Mutating a minibinder against a DjlA domain protein

The starting design is an 89-residue minibinder that rests mainly through its first two helices on its target, a co-chaperone DjlA N-terminal domain-containing protein from Cytophagales.

Target: MTQEEKKAFILLKSVIFHYHGLDEDEEKMLSDTADELDAHEELEWANSFIAEDYYTAFQRARSLLNDVIGHLDKDKKLNYIKLVWEANNQKGYITEMEATAMLKLAKDWDVERELIEMIRK

Starting design: MSERERRKRERAEEILEPVLDNLDDILDEIFEDLKRPYFKGRSPGEKPPGPKVKTTLKRVMREVLRRFKEKHGVSDEDFEDLLEAYVSD

The predicted pose of the binder on its target:
Amino acid sequence: MTQEEKKAFILLKSVIFHYHGLDEDEEKMLSDTADELDAHEELEWANSFIAEDYYTAFQRARSLLNDVIGHLDKDKKLNYIKLVWEANNQKGYITEMEATAMLKLAKDWDVERELIEMIRK
Amino acid sequence: MSERERRKRERAEEILEPVLDNLDDILDEIFEDLKRPYFKGRSPGEKPPGPKVKTTLKRVMREVLRRFKEKHGVSDEDFEDLLEAYVSD
Repeated sequence: MTQEEKKAFILLKSVIFHYHGLDEDEEKMLSDTADELDAHEELEWANSFIAEDYYTAFQRARSLLNDVIGHLDKDKKLNYIKLVWEANNQKGYITEMEATAMLKLAKDWDVERELIEMIRK
Repeated sequence: MSERERRKRERAEEILEPVLDNLDDILDEIFEDLKRPYFKGRSPGEKPPGPKVKTTLKRVMREVLRRFKEKHGVSDEDFEDLLEAYVSD
């Protein structure tokens, strides 16, 4: 994972979790991710990016994520979608905004069919 | 698998393609509808309480299909075939 990809993934996970209101469990999960990736500076940056304007946070993040992740091969793009889906499952729930945001990113990255197939089971 | 079941799957796949072609527009509508109540009257730097409505990806896909049906005149039969193929539990 490149430094640019690490930053993008932290932002992806952070922005999705912020639509819950970011409770203590979600903060712990983000911190654990930052520990695993050695990405605490990236996490602090992502928090500031989102807090700049919560209303536009997803649209602004989406633009950056598409610039970094959107150019990757399909397997990597699908893996990032799966990692966020698995993190939401680990929380034990997903909200309508999180699910909608995930589907929007999957469509941007041309992996929406694969995500839909994952939910058919 | 019966011939009838095979034809239903094939029809559902045919209808899914235009659903996916319209997916971004439909999701934009859903996303803005969800966002609006949380940001009414708030400053840009003020953190909203967040939506508390729990769901599943299947339920969001069901709403996508429902909005597509309304916009594109999909028959009740085709709509039920899409639900069965992609969002049934």

Binder helix 1 runs along the target's Met97, Thr100 and Lys104, helix 2 lies against Leu103 and Ile119, and helix 3 reaches Arg120. Every structure and binding outcome here comes from computation rather than experiment.

What does leucine in place of Val53, in helix 2, do?

Prediction: Predicted affinity increases, and this becomes the working design. Valine touched the target's Glu96, with a backbone hydrogen bond; leucine lies against Trp85, Asn88 and Ile94. That largely nonpolar patch may suit it, but the whole binder also shifts, loosening its loop from the target's Tyr54.

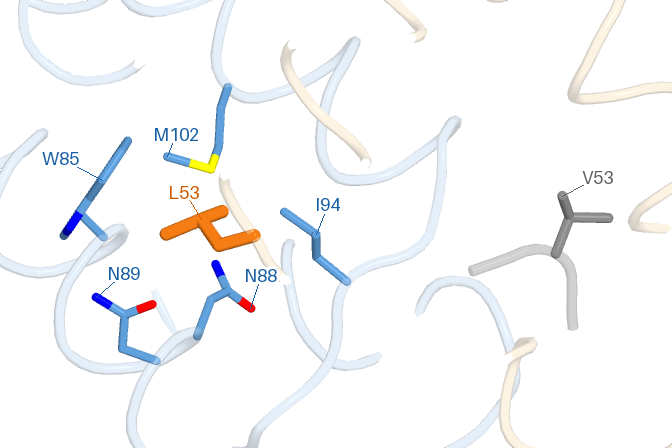
Leucine (orange) in place of Val53 (gray, old binder overlaid on the new pose), with target Trp85, Asn88 and Ile94 in blue. Throughout, dashed lines are the polar contacts of just the one model drawn; some don't hold up in repeat predictions, and the text doesn't count them.

What about arginine in place of Leu34, tyrosine in place of Lys54 and methionine in place of Thr56?

Prediction: This is a far poorer predicted binder. Arg34 pairs with the target's Glu96 but leaves Met97. In helix 2, positions 54 and 56 lose hydrogen bonds to the target backbone at Lys121 and Ile94, which the new packing may not repay.

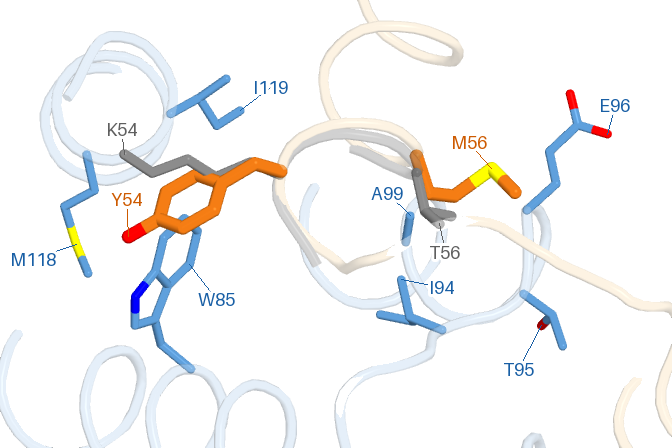
Methionine in place of Thr56 and tyrosine in place of Lys54, with target Trp85, Ile94 and Ile119.

How does the design fare with tryptophan in place of Arg9, leucine in place of Tyr38 and asparagine in place of Met61?

Prediction: Predicted affinity decreases. Position 9 loses its salt bridge to the target's Glu117, while Leu38 keeps tyrosine's partners. Short, polar Asn61 hardly reaches the target's Leu103 and Ile116, plausibly exposing nonpolar surface that methionine covered.

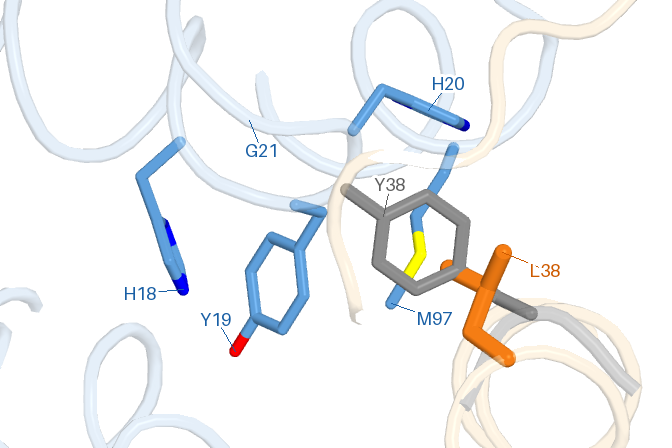
Leucine in place of Tyr38, with target Tyr19, His20 and Met97.

What comes of phenylalanine in place of Leu23, tyrosine in place of Phe39 and serine in place of Ala85?

Prediction: Predicted affinity holds about level, so the working design stays. Phe23 adds contact with the target's Leu103, and Tyr39 in the loop bonds to the target backbone at Tyr54, without evident benefit. Ser85, like alanine, only grazes the target.

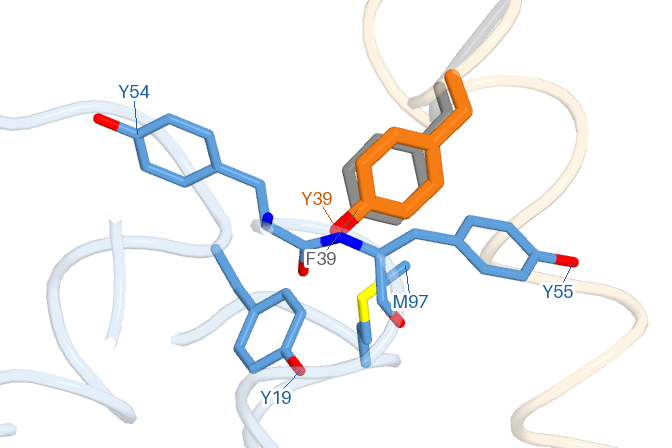
Tyrosine in place of Phe39, with target Tyr54 and Tyr55.

What if we put lysine in place of Phe31, asparagine in place of Tyr38 and lysine in place of Gly45?

Prediction: Expected binding is much the same, and nothing is kept. Lys31 retains the target's Tyr19 and Met97 but loses Phe58 and Thr100, Asn38 disengages, and Lys45 trades the target's His20 for Asp23. These helix 1 rings seem less important than their contacts suggest.

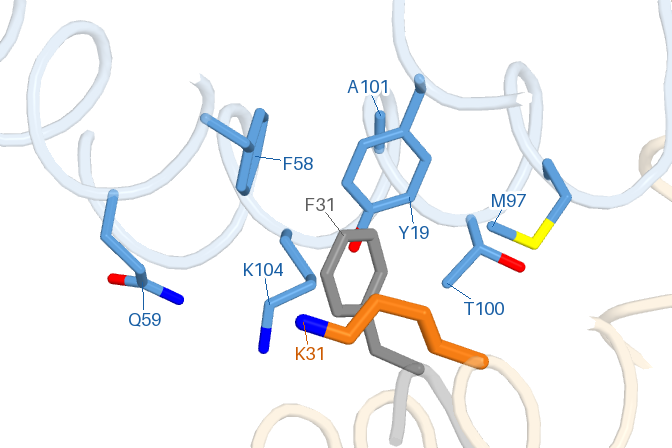
Lysine in place of Phe31, with target Tyr19, Phe58 and Met97.

What does asparagine in place of Thr56 do alone?

Prediction: The mutation is expected to hurt. Threonine hydrogen-bonded to the target's Ile94 backbone and nestled against Thr95 and Glu96. Asparagine only brushes Ile94, the binder shifts, and Leu53 leaves the target's Trp85 and Ile94. Threonine's compact shape and hydroxyl probably anchor this end of helix 2.

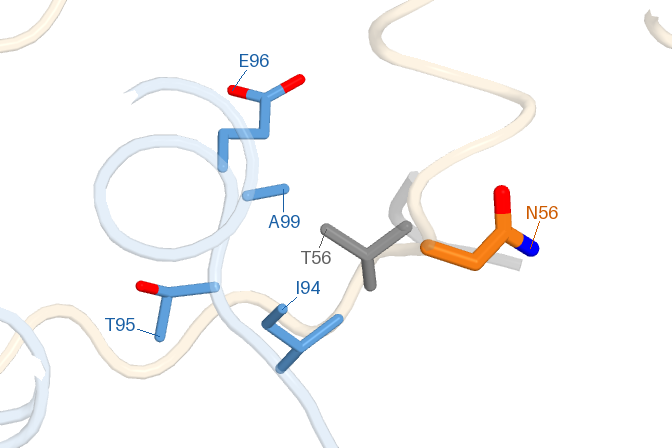
Asparagine in place of Thr56, with target Ile94, Thr95 and Glu96.

And aspartate in place of Leu20, serine in place of Phe39 and aspartate in place of Thr56?

Prediction: Predicted affinity decreases sharply. Asp20 exchanges leucine's packing for a salt bridge to the target's Arg113, but sits beside negatively charged Glu112. Ser39 loses the target's Tyr54. Asp56 gives up the bond to the target's Ile94 and the pose moves, so several losses may be adding up.

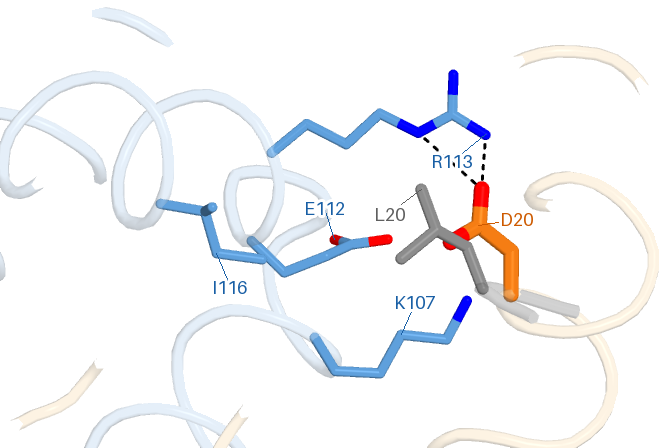
Aspartate in place of Leu20, with target Lys107, Glu112 and Arg113.

What follows from arginine in place of Pro44, tyrosine in place of Pro51 and glutamate in place of Ala85?

Prediction: This is a better predicted binder and the new working design. The old residues all made only glancing contact. Now Tyr51 bonds backbone to backbone with the target's Ile94, perhaps using the amide hydrogen that proline lacks, and Glu85 in helix 3 forms a salt bridge with the target's Arg120. Arg44 finds no lasting partner. Their separate contributions are unknown.

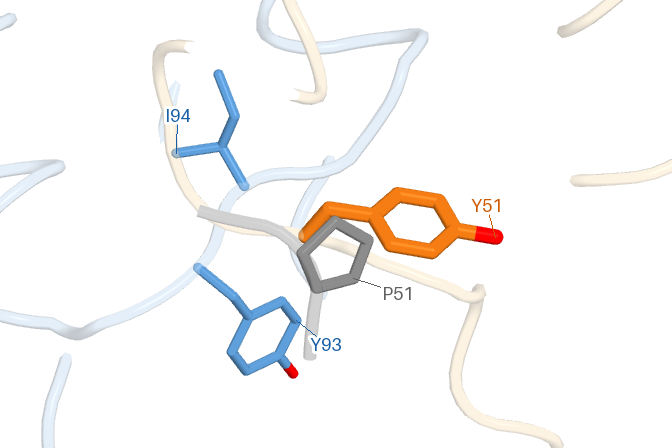
Tyrosine in place of Pro51, with target Tyr93 and Ile94.

How about phenylalanine in place of Leu16, arginine in place of Tyr86 and serine in place of Asp89?

Prediction: Predicted affinity hardly moves, and the working design stands. Arg86 abandons the target's Ile116 and Arg120 and approaches positive Arg113, while binder Glu85 loses its salt bridge. Phe16 picks up the target's Ile116, possibly compensating. Position 89 stays off the interface.

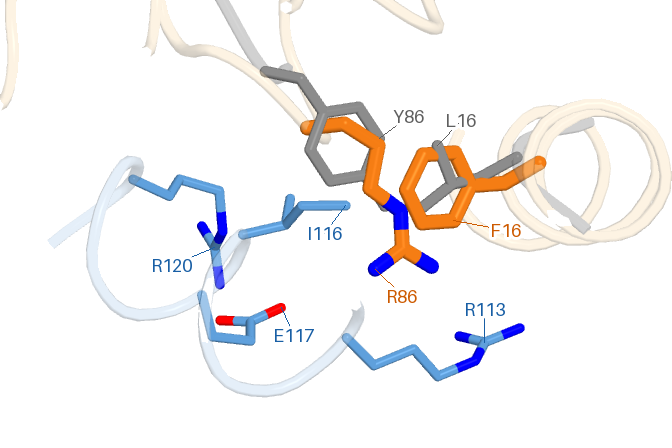
Arginine in place of Tyr86 and phenylalanine in place of Leu16, with target Arg113, Ile116 and Arg120.

What happens with isoleucine in place of Lys35, valine in place of Leu53 and methionine in place of Leu57?

Prediction: The result is a comparable predicted binder and is set aside. Val53 adds the target's Asn88 and Asn89, and Met57 adds its Ile94 and Leu115. Ile35 cannot make lysine's hydrogen bond to the target's Tyr55 backbone, which may offset those gains.

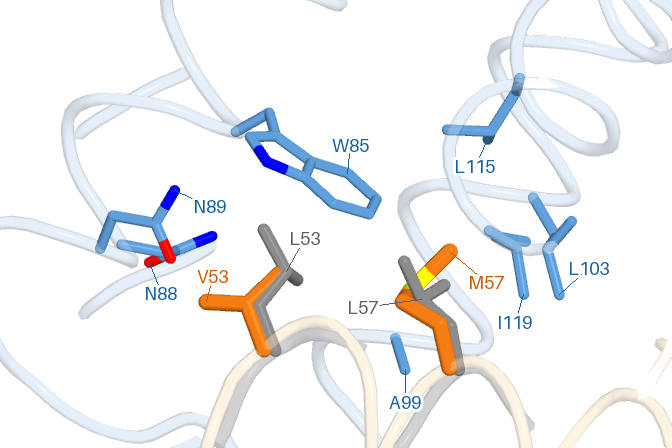
Methionine in place of Leu57 and valine in place of Leu53, with target Trp85, Asn89 and Leu115.

What would you expect from arginine in place of Leu34, leucine in place of Pro49 and isoleucine in place of Lys58?

Prediction: Together they are expected to hurt. Positions 49 and 58 keep their contacts, while Arg34 replaces packing against the target's Glu96 with a salt bridge. Leucine may simply fit better, though this mutation is not isolated.

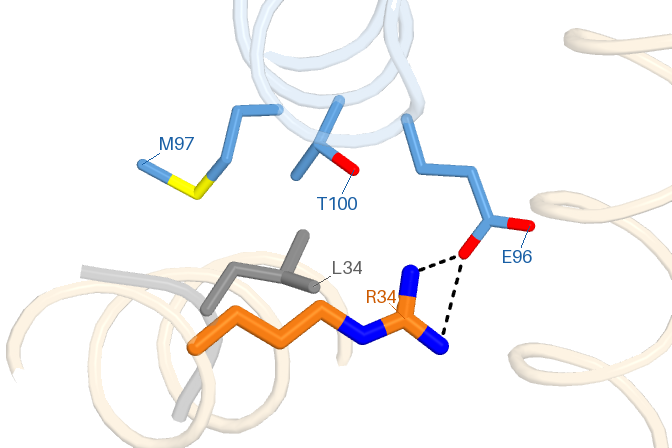
Arginine in place of Leu34, with target Glu96 and Met97.

What about arginine in place of Pro37, with valine in place of Leu53 and methionine in place of Leu57?

Prediction: Predicted affinity increases, and all three enter the working design. Val53 again adds the target's Asn88 and Asn89, and flexible Met57 extends to its Leu115. This time binder Lys35 remains. Arg37 has no stable target contact, but removing proline may steady helix 1; either difference could matter.

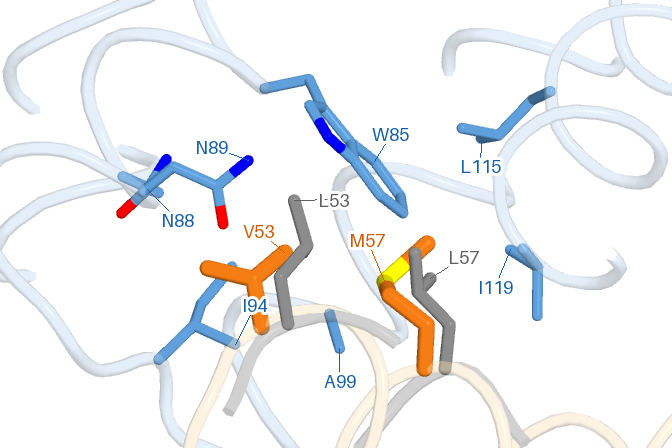
Methionine in place of Leu57 and valine in place of Leu53, with target Asn88, Ile94 and Leu115.

Where do alanine in place of Phe31, proline in place of Gly45 and histidine in place of Lys54 lead?

Prediction: Modelled binding is essentially unchanged, so none is carried forward. Ala31 sheds nearly all the ring's contacts. Perhaps in compensation, Pro45 meets the target's His20, and His54 adds its Trp85 and Ile119, hydrogen-bonding to the Met118 backbone instead of Lys121.

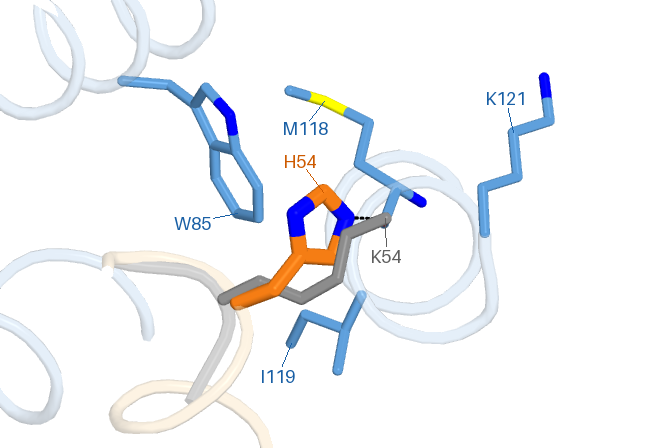
Histidine in place of Lys54, with target Trp85, Met118, Ile119 and Lys121.

What of alanine in place of Asn22, glutamate in place of Phe31 and glutamine in place of Glu46?

Prediction: The set is expected to be neutral, leaving the working design as it is. Glu31 swaps aromatic packing for a hydrogen bond to the target's Tyr19 and a salt bridge to Lys104, apparently an even exchange. Positions 22 and 46 make little or no contact either way.

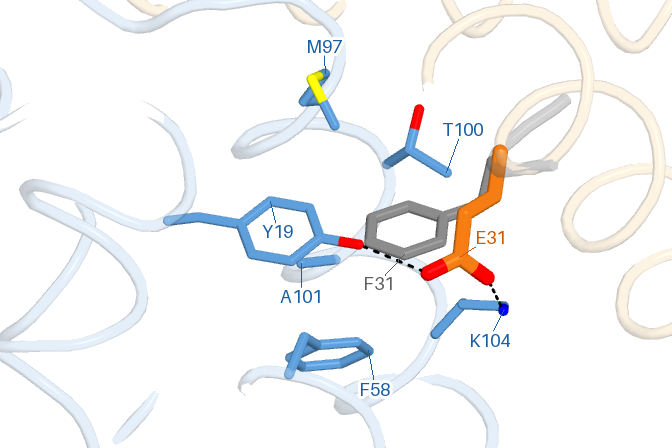
Glutamate in place of Phe31, with target Tyr19 and Lys104.

How do isoleucine in place of Pro48, arginine in place of Met61 and methionine in place of Tyr86 fare?

Prediction: They make a far poorer predicted binder. Arg61 leaves the target's Leu103 and Ile116 and brings positive charge near Arg120. Met86 loses tyrosine's hold on the target's Ile116 and Arg120, and Ile48 loses its contact with target His20. Lost packing and repulsion probably combine.

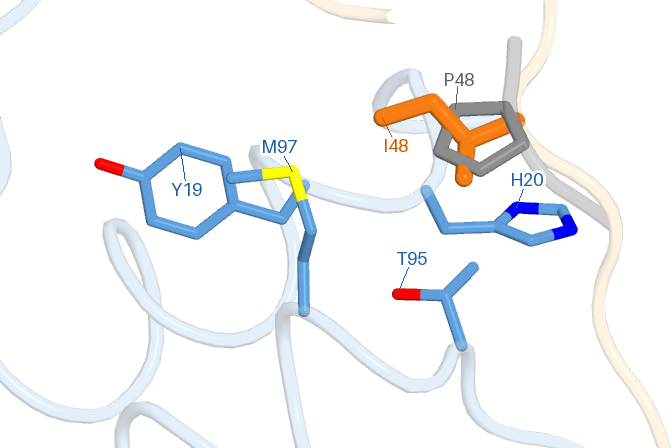
Isoleucine in place of Pro48, with target His20 and Thr95.

What results from valine in place of Phe31, glycine in place of Arg59 and histidine in place of Glu85?

Prediction: Predicted affinity decreases. Positions 59 and 85 lose salt bridges to the target's Glu96 and Arg120, Val31 keeps only target Met97, and the binder shifts, breaking Tyr51's backbone bond. Since position 31 tolerated other mutations, the lost bridges or glycine's loosening of helix 2 are likelier causes.

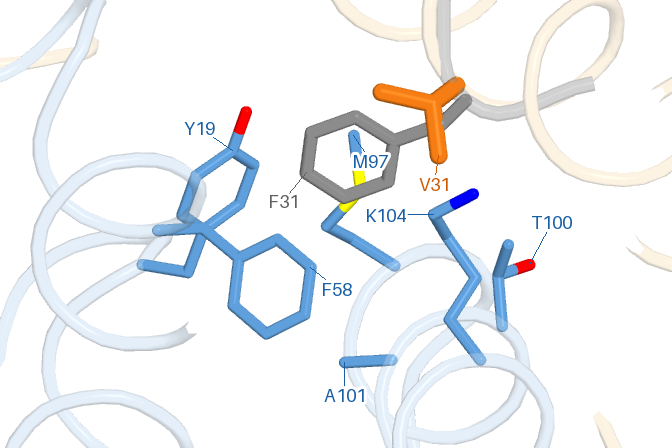
Valine in place of Phe31, with target Tyr19, Phe58 and Met97.

The best design overall comes from the twelfth trial and is a far better predicted binder than the start. It carries Arg37, Arg44, Tyr51, Met57 and Glu85, with position 53 back at valine.

Final design: MSERERRKRERAEEILEPVLDNLDDILDEIFEDLKRRYFKGRSRGEKPPGYKVKTTMKRVMREVLRRFKEKHGVSDEDFEDLLEEYVSD

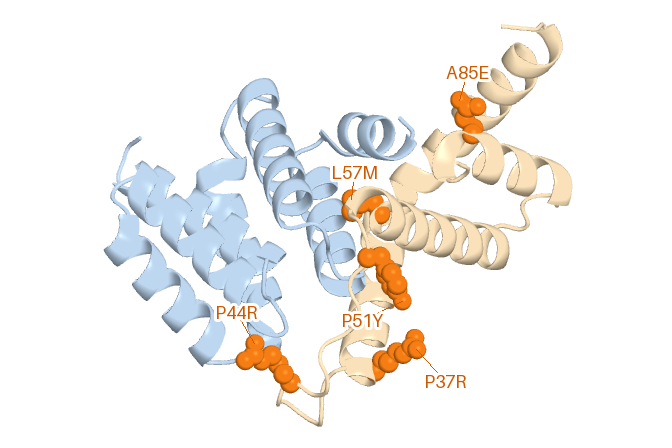
The final complex, with the target pale blue, the binder pale orange and side chains that differ from the start as orange spheres.

What does this target want? The predictions favor a well-seated helix 2: threonine at 56 bonding to the target's Ile94 backbone, valine or leucine at 53 beside its Trp85, and methionines at 57 and 61 covering the nonpolar surface around its Leu103. Around this they favor leucines at binder positions 20 and 34, a backbone bond from 51, and Arg59 and Glu85 facing the target's Glu96 and Arg120, though these preferences mostly rest on grouped mutations. Binder position 31 appears permissive. They disfavor replacing Thr56, charging positions 20 or 34, and putting a polar or charged side chain at 61.